# Side-chain requirements at the tyrosine- and proline-rich face of a PadR family regulator

## The site and the starting interface

The target was a PadR family transcriptional regulator (modular protein) from Bacillota, possibly represented by only one of its domains. Its chosen site poses a mixed chemical problem: a greasy, aromatic surface of tyrosine, proline, methionine and leucine lies beside a rim of lysines and an arginine. A binder must cover the first with well-fitted nonpolar side chains and meet the second with compatible charge. All structures and binding effects described here are computational inferences, not observations.

Target sequence: MENDFYYLTRTTRGDIIITSTTHDVIRGRKMKKEIKEGPLTETAFLILLAMYKPNHGYGVMQFVEEKTKGRVVFGPGTLYGAINNLAKKKWIEPCPVDPEERKKDYIITELGRAQVELEMNRLEEIYNIAIETVKGGAKDEKDI

Starting binder, a 63-residue minibinder: QDELREAFFDAMDYRFDIATKILDDIEDDGDDDDASYFILQIVLSAFDYEYRSFLRLLRRRSQ

This is the structural model for those sequences.
């Protein structure tokens, strides 16, 4: 019927897009991915924060579990998918470690830290809107 | 239980590192970046399936 391009969301900045998988039409057709400058997902942001110190798969899972008191739970697909995306953006990079230890940690870069600051500013704006809405809808002016 | 969970992720770290190195080599040969991304997504889906199975085994054992 409609054969379709299924796109998987949640790629980099949150929304879209991208590779349409219209295999029926022409597999070799490469579409330029469209990058939206949206906010990071909560999970990607938390994973990026976990990399402020050298960190690896299990350590990131522990960081997020501890900091969110178990509210945020994700599997390795989400974890390593986020690591791959953040590394492709150069927001994290492999940490230089002893070549003999095959442990591959990652650490946030300067670009990654700048993105964290941008996201913190966006979250602050949203929080202030929430505070104003909740307090502005308080009973101060409707109290009788 | 934490030791098993840590060992599971240590193995995943290793497999992920190998997969990305292979896919990066493919991209450096001028191959399609989108194809490499799709292959990686298949690998990550397998990781999630294995993790769900692993968690089920951990629950049986902890009871």
């Amino acid at each position: 019927m409609e054969n379709d391009f299924y796109y998987l969301t949640r790629t980099t900045r949150g929304d879209i897009i991208i590779t349409s998988t219209t295999h029926d039409v022409i597999r070799g057709r490469k579409m330029k991915k469209e990058i939206k400058e949206g906010p990071l997902t909560e999970t990607a942001f938390l994973i990026l924060l976990a990399m402020y110190k050298p960190n690896h798969g299990y350590g990131v899972m522990q960081f997020v579990e501890e900091k969110t008191k178990g509210r945020v739970v994700f599997g390795p697909g989400t974890l390593y998918g986020a690591i791959n995306n953040l590394a492709k953006k150069k927001w994290i990079e492999p940490c230089p470690v002893d070549p003999e230890e095959r442990k591959k940690d990652y650490i946030i870069t300067e670009l990654g830290r700048a993105q964290v600051e941008l996201e913190m500013n966006r979250l602050e704006e949203i929080y202030n809107i929430a505070i104003e809405t909740v307090k502005g809808g308080a009973k101060d002016e409707k109290d009788i | 239980q934490d030791e098993l969970r840590e060992a599971f992720f240590d193995a995943m770290d290793y497999r992920f590192d190998i997969a990305t190195k292979i896919l990066d080599d493919i991209e450096d040969d001028g191959d399609d970046d989108d194809a490499s991304y799709f292959i990686l997504q298949i690998v990550l889906s397998a990781f999630d399936y294995e993790y769900r199975s692993f968690l089920r085994l951990l629950r049986r054992r902890s009871q």

Two binder helices made the modelled contact. On helix 1, Phe9 covered target residues Gly57, Tyr58, Met61, Pro76 and Leu79, while Asp13 hydrogen-bonded to the Gly57 backbone and to Tyr80. Phe16 lay against Tyr80, Ile83 and Asn84, and Asp17 paired with Lys104. On helix 2, Leu40 met Asn84, Leu44 and Phe47 met Tyr80, and Tyr51 rested on Gly75 and Pro76. Each mutant below was built on the best design to that point, called the reference, and replaced it only if predicted to bind better.

## Helix 1 against Tyr58 and Tyr80

The first mutant combined R5E, E6K and D13Y, all on helix 1. Together these substitutions appeared detrimental to predicted binding, and the reference was kept. Glu5 and Lys6 still touched target Tyr58, as Arg5 and Glu6 had. Asp13, however, had hydrogen-bonded to Gly57 and Tyr80, whereas Tyr13 only made contact with Tyr80 and Lys104. The loss of an acidic side chain there may have contributed, though the three changes were not separated.

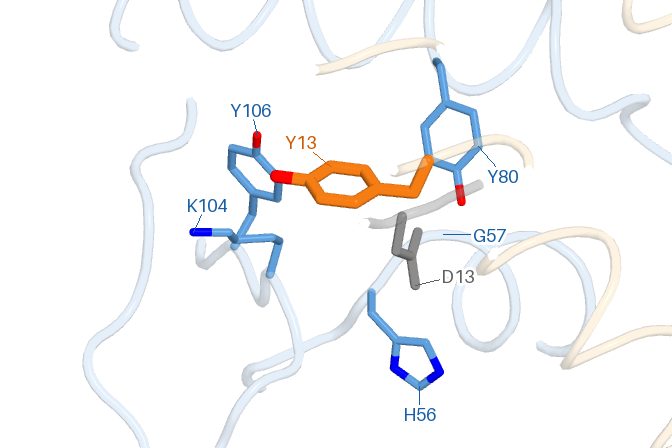
Close-up of D13Y with target residues His56, Gly57, Tyr80, Lys104 and Tyr106; the old side chain is gray, the new one orange and the target blue. Dashes in these pictures mark polar contacts in a single prediction; the text goes by what most predictions agree on, which may be fewer bonds.

The next mutant carried M12V, at a helix 1 position facing Tyr80. For this variant, binding was expected to be on par with the reference's, so the reference stood. Val12 touched Pro76 as well as Tyr80, but the backbone hydrogen bonds from Phe9 and Asp13 to Tyr80 disappeared. Valine is smaller than methionine yet still nonpolar, which may be why the exchange was tolerated.

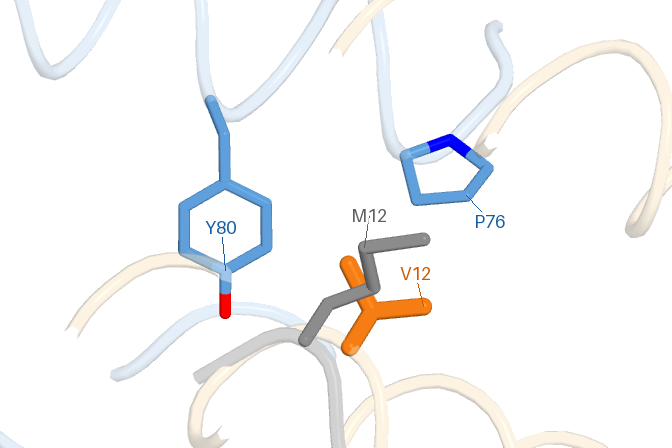
Close-up of M12V with target residues Pro76 and Tyr80.

## The Gly75–Pro76 loop and the Asn84 side

Y51R replaced the helix 2 tyrosine that lay on target Gly75 and Pro76. All told, the variant was predicted to bind the target far more weakly, and it was not carried forward. The model gave no reliable placement for the mutant, so its contacts cannot be compared. A plausible reason is that a charged, flexible arginine is a poor substitute for an aromatic ring against proline.

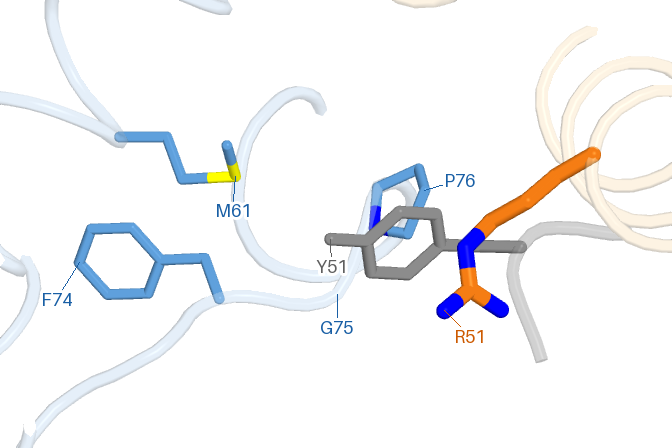
Close-up of Y51R with target residues Met61, Phe74, Gly75 and Pro76.

A further mutant joined R5L and D13P on helix 1 to L40W on helix 2. With all three swapped in, the binder ended up a much weaker one by prediction, leaving the reference in place. In the reference, Arg5 touched Tyr58, Asp13 bonded to Gly57 and Tyr80, and Leu40 met Asn84. No dependable mutant pose was available. Proline commonly disrupts helices, making D13P a suspect, but the grouping leaves the cause unproven.

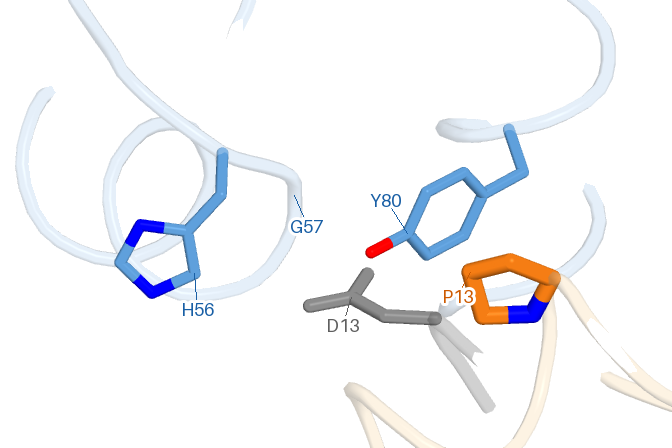
Close-up of D13P with target residues His56, Gly57 and Tyr80.

L40Y then tested the helix 2 contact with Asn84 by itself. As long as it was included, the binder was predicted to underperform the reference, which was retained. Tyr40 kept Leu40's contact with Asn84 and added a hydrogen bond to it, while the pose shifted. The local contacts therefore do not explain the loss; an added hydrogen bond was evidently not enough to secure a gain.

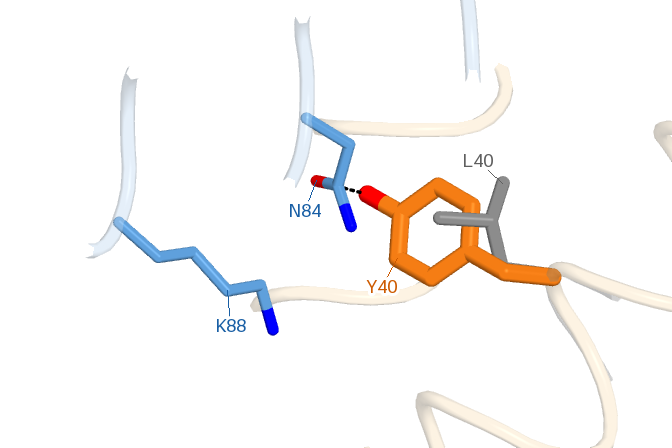
Close-up of L40Y with target residues Asn84 and Lys88.

F38M changed a helix 2 residue near the start of that helix. It appeared inconsequential for predicted binding, and the reference did not change. Neither Phe38 nor Met38 held a steady contact with the target, although the pose moved somewhat. The simplest inference is that one nonpolar side chain replaced another where the interface asked little of either.

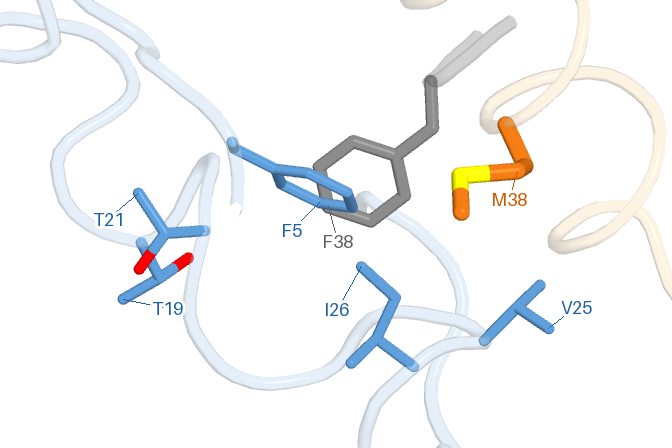
Close-up of F38M with target residues Phe5, Thr19, Thr21, Val25 and Ile26.

L44M, F47L and Y51Q altered three helix 2 contact residues at once. For this mutant, binding was expected to be far weaker than the reference's, so none of the substitutions was kept. Leu44 had met Tyr80, Phe47 had covered Pro76 and Tyr80, and Tyr51 had rested on Gly75 and Pro76. The mutant's pose was too uncertain to show what replaced them. Loss of the aromatic rings at 47 and 51 may have mattered, but their shares cannot be divided.

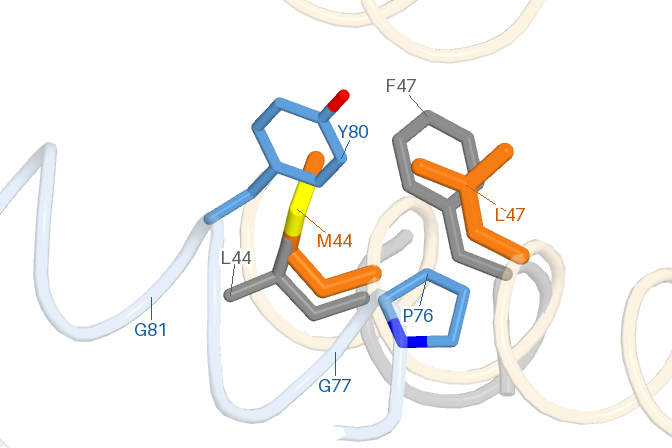
Close-up of L44M and F47L with target residues Pro76, Gly77, Tyr80 and Gly81.

## The Lys104 edge and the space between the helices

D17E lengthened the acidic side chain facing target Lys104. All told, the variant was predicted to bind the target no differently, and the reference remained. Asp17 had formed a salt bridge with Lys104; Glu17 stayed in contact with the lysine but lost that defined pairing. Because the negative charge was preserved, the general attraction to this basic edge may have been preserved too.

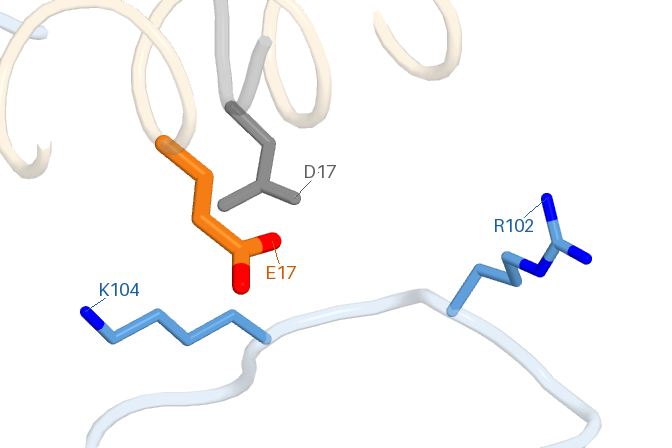
Close-up of D17E with target residues Arg102 and Lys104.

The next mutant brought together M12Y and F16L on helix 1 and L44V on helix 2. Swapping in this set was predicted to leave a weaker binder, and the reference was unchanged. Tyr12 reached Pro76 and Tyr80, but Leu16 kept only Tyr80, giving up Phe16's contacts with Ile83 and Asn84. Val44 moved from Tyr80 to Gly77 and Thr78. The smaller side chains at 16 and 44 may have filled the site less well, although no single substitution can be blamed.

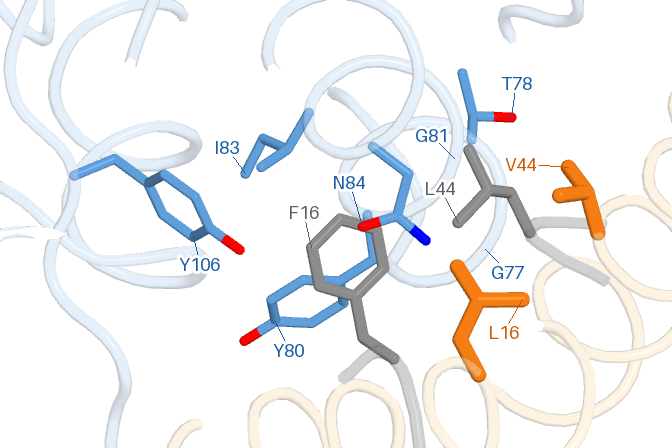
Close-up of F16L and L44V with target residues Gly77, Thr78, Tyr80, Gly81, Ile83, Asn84 and Tyr106.

Y51I returned to the tyrosine on Gly75 and Pro76, this time with a nonpolar replacement. As long as it was included, the binder was predicted to fall far short of the reference, which was kept. The mutant's placement was again unreliable, so its new contacts are unknown. Isoleucine is greasy but has no aromatic ring, which suggests that hydrophobicity alone does not meet the need here.

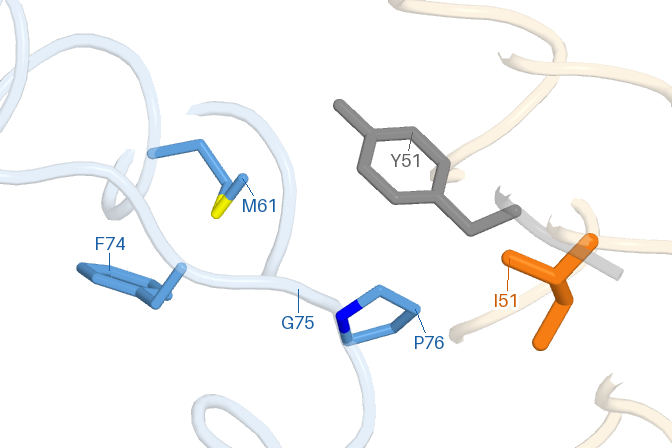
Close-up of Y51I, with the variant laid onto the reference's pose, and target residues Met61, Phe74, Gly75 and Pro76.

## Position 9 and its surroundings

F9W enlarged the helix 1 aromatic that sat among Gly57, Tyr58, Met61, Pro76 and Leu79. It appeared beneficial to predicted binding and became the new reference. Trp9 kept all of those contacts and added side-chain contact with Tyr80, though the backbone hydrogen bond from position 9 to Tyr80 was lost. The larger aromatic surface probably suited this nonpolar pocket better.

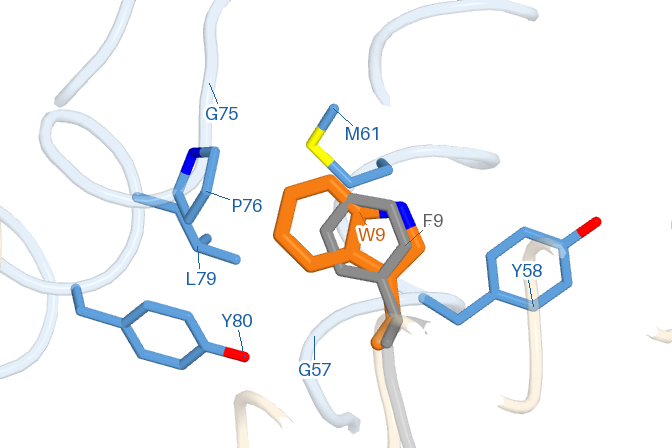
Close-up of F9W with target residues Gly57, Tyr58, Met61, Gly75, Pro76, Leu79 and Tyr80.

On the Trp9 background, a mutant combined F16N on helix 1 with F47Y and Y51H on helix 2. Its binding was expected to be far weaker than the reference's, and Trp9 alone was carried forward. Asn16 hydrogen-bonded to Asn84 and touched Tyr80 but lost Ile83. Tyr47 retained Pro76 and Tyr80, while His51 kept Pro76 and lost Gly75. Greater polarity at all three positions may have weakened the nonpolar contact; the individual effects remain unresolved.

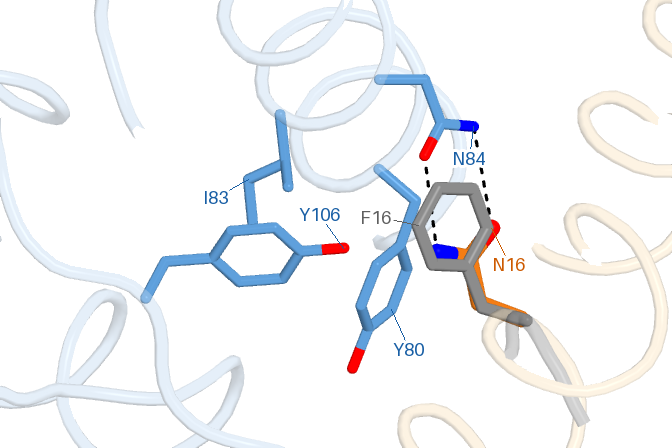
Close-up of F16N with target residues Tyr80, Ile83, Asn84 and Tyr106.

W9V cut the new tryptophan down to a small aliphatic residue. All told, the variant was predicted to bind the target more weakly, so Trp9 stayed. Val9 touched only Tyr58 and Met61, abandoning Gly57, Pro76, Leu79 and Tyr80. Asp13 also lost its hydrogen bond to the Gly57 backbone. Valine is probably too small to cover this pocket.

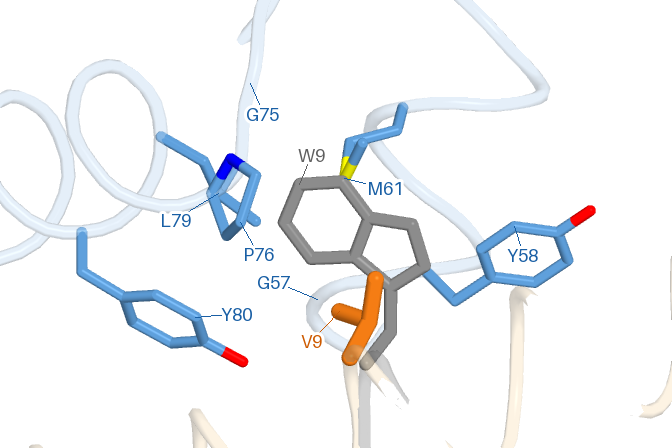
Close-up of W9V with target residues Gly57, Tyr58, Met61, Gly75, Pro76, Leu79 and Tyr80.

## Asp13, Met12 and the Gly57 contact

E6N and D13N on helix 1 were joined with F47M on helix 2. Swapped in together, they were predicted to give a weaker binder, and the reference held. Asn6 still touched Tyr58. Asn13 kept a side-chain hydrogen bond to Tyr80 but lost the one to the Gly57 backbone, and Met47 met Pro76 without Tyr80. Replacing charged Asp13 with a neutral amide may have hurt, but the mutant does not isolate it.

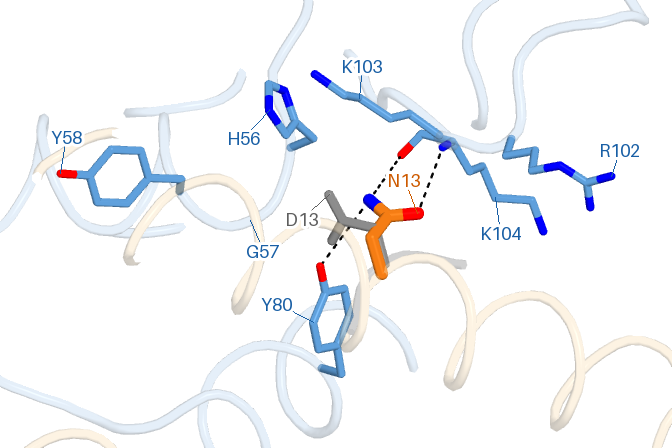
Close-up of D13N with target residues His56, Gly57, Tyr58, Tyr80, Arg102, Lys103 and Lys104.

D2N, M12L and D13N, all on helix 1, formed the following mutant. As long as they were included, the binder was predicted to underperform the reference, which was not replaced. Position 2 made only a marginal approach to Tyr58 before and after. Leu12 kept Pro76 but lost Tyr80, and Asn13 again lacked the Gly57 hydrogen bond. Leucine's different shape may have suited Tyr80 less well than methionine's, though D13N could equally have contributed.

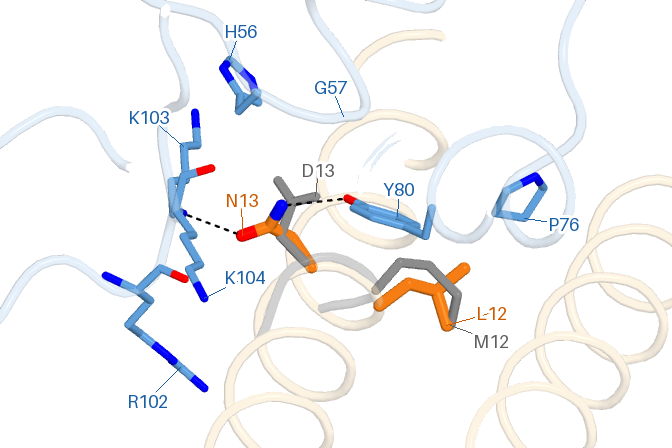
Close-up of D13N and M12L with target residues His56, Gly57, Pro76, Tyr80, Arg102, Lys103 and Lys104.

M12I tested position 12 alone, now beside Trp9. It appeared detrimental to predicted binding, and Met12 was retained. Ile12 still touched Pro76 and Tyr80, so its own contacts do not account for the result. Nearby, Asp13 lost its hydrogen bond to Gly57, and Phe16 lost Ile83. The stiffer, branched isoleucine may have disturbed these neighbors.

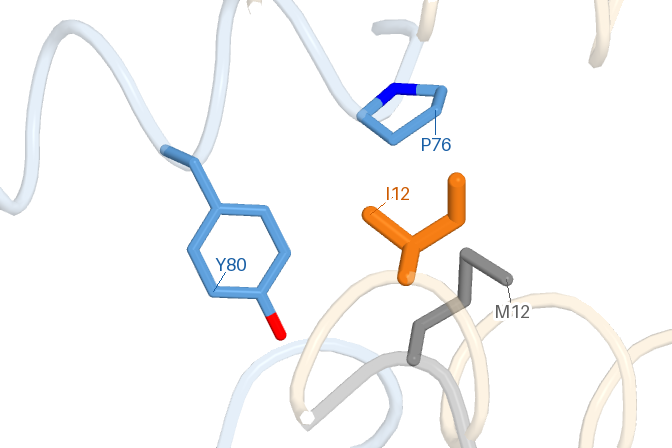
Close-up of M12I with target residues Pro76 and Tyr80.

## The Tyr80–Asn84 helix face

L44I made a subtle change of shape on helix 2. For this variant, binding was expected to be weaker than the reference's, and Leu44 was kept. Leu44 had touched Gly77 and Tyr80; Ile44 held only Tyr80. Since both residues are nonpolar and similar in size, the difference probably lies in side-chain shape.

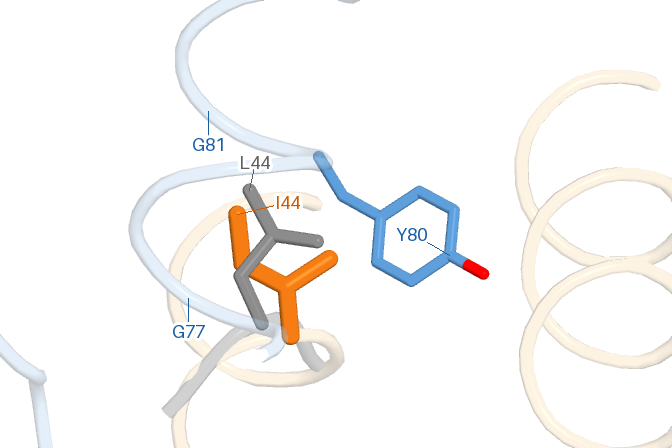
Close-up of L44I, with the reference binder laid onto the mutant's pose, and target residues Gly77, Tyr80 and Gly81.

The following mutant carried R15K on helix 1 with D33E and L40F on helix 2. All told, it was predicted to bind the target more strongly and became the reference, with all three substitutions carried forward. Residue 15 had no steady target contact in either form. Glu33 gained a salt bridge with target Lys33, while Phe40 stayed on Asn84. The new charge pairing may have helped, but the gain belongs to the set.

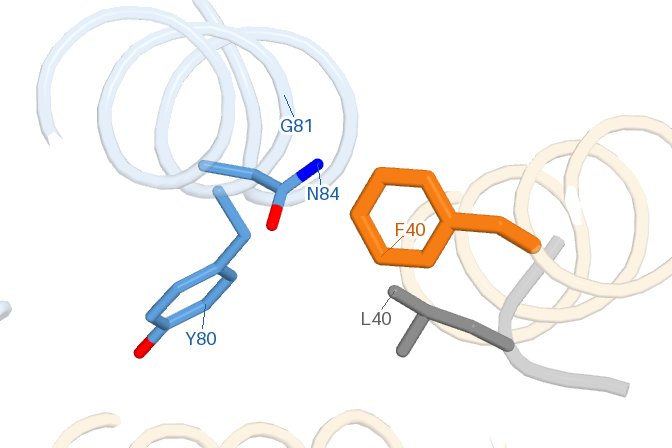
Close-up of L40F with target residues Tyr80, Gly81 and Asn84.

That last mutant was the overall best, predicted to bind far better than the starting design. It differed from it by F9W, R15K, D33E and L40F.

Final binder: QDELREAFWDAMDYKFDIATKILDDIEDDGDDEDASYFIFQIVLSAFDYEYRSFLRLLRRRSQ

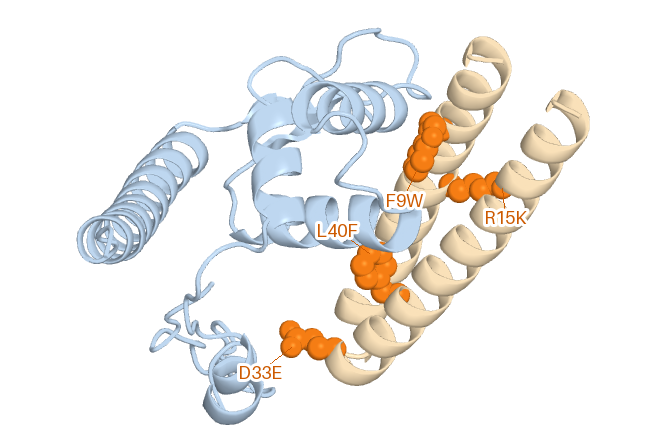
The whole final complex, with the target pale blue, the binder pale orange and the side chains that differ from the start shown as orange spheres.

## What this target wants from a binder

The predictions favored a large aromatic residue at binder position 9, where tryptophan surpassed phenylalanine and valine fell behind. They also strongly favored tyrosine at position 51, against target Gly75 and Pro76: arginine and isoleucine each failed badly alone, and glutamine and histidine appeared only in much weaker combinations.

Around target Tyr80, leucine was preferred to isoleucine at position 44. Methionine was the safest choice at position 12; valine matched it beside Phe9, but isoleucine was worse beside Trp9. Phenylalanine is the prudent choice at positions 16 and 47, although their replacements were tested only in groups. The same caution applies to Asp13: every mutant that changed it was predicted to be weaker, but always with other substitutions present.

Near the basic rim, an acidic residue suits position 17, where aspartate and glutamate performed alike, and glutamate at position 33 is promising but unisolated. At position 40, phenylalanine belonged to a successful set, whereas tyrosine alone was worse than leucine. Position 38 tolerated a nonpolar exchange. The predictions therefore advise against shrinking the residue at position 9, replacing Tyr51, or assuming that an added hydrogen bond will repay a disturbed fit.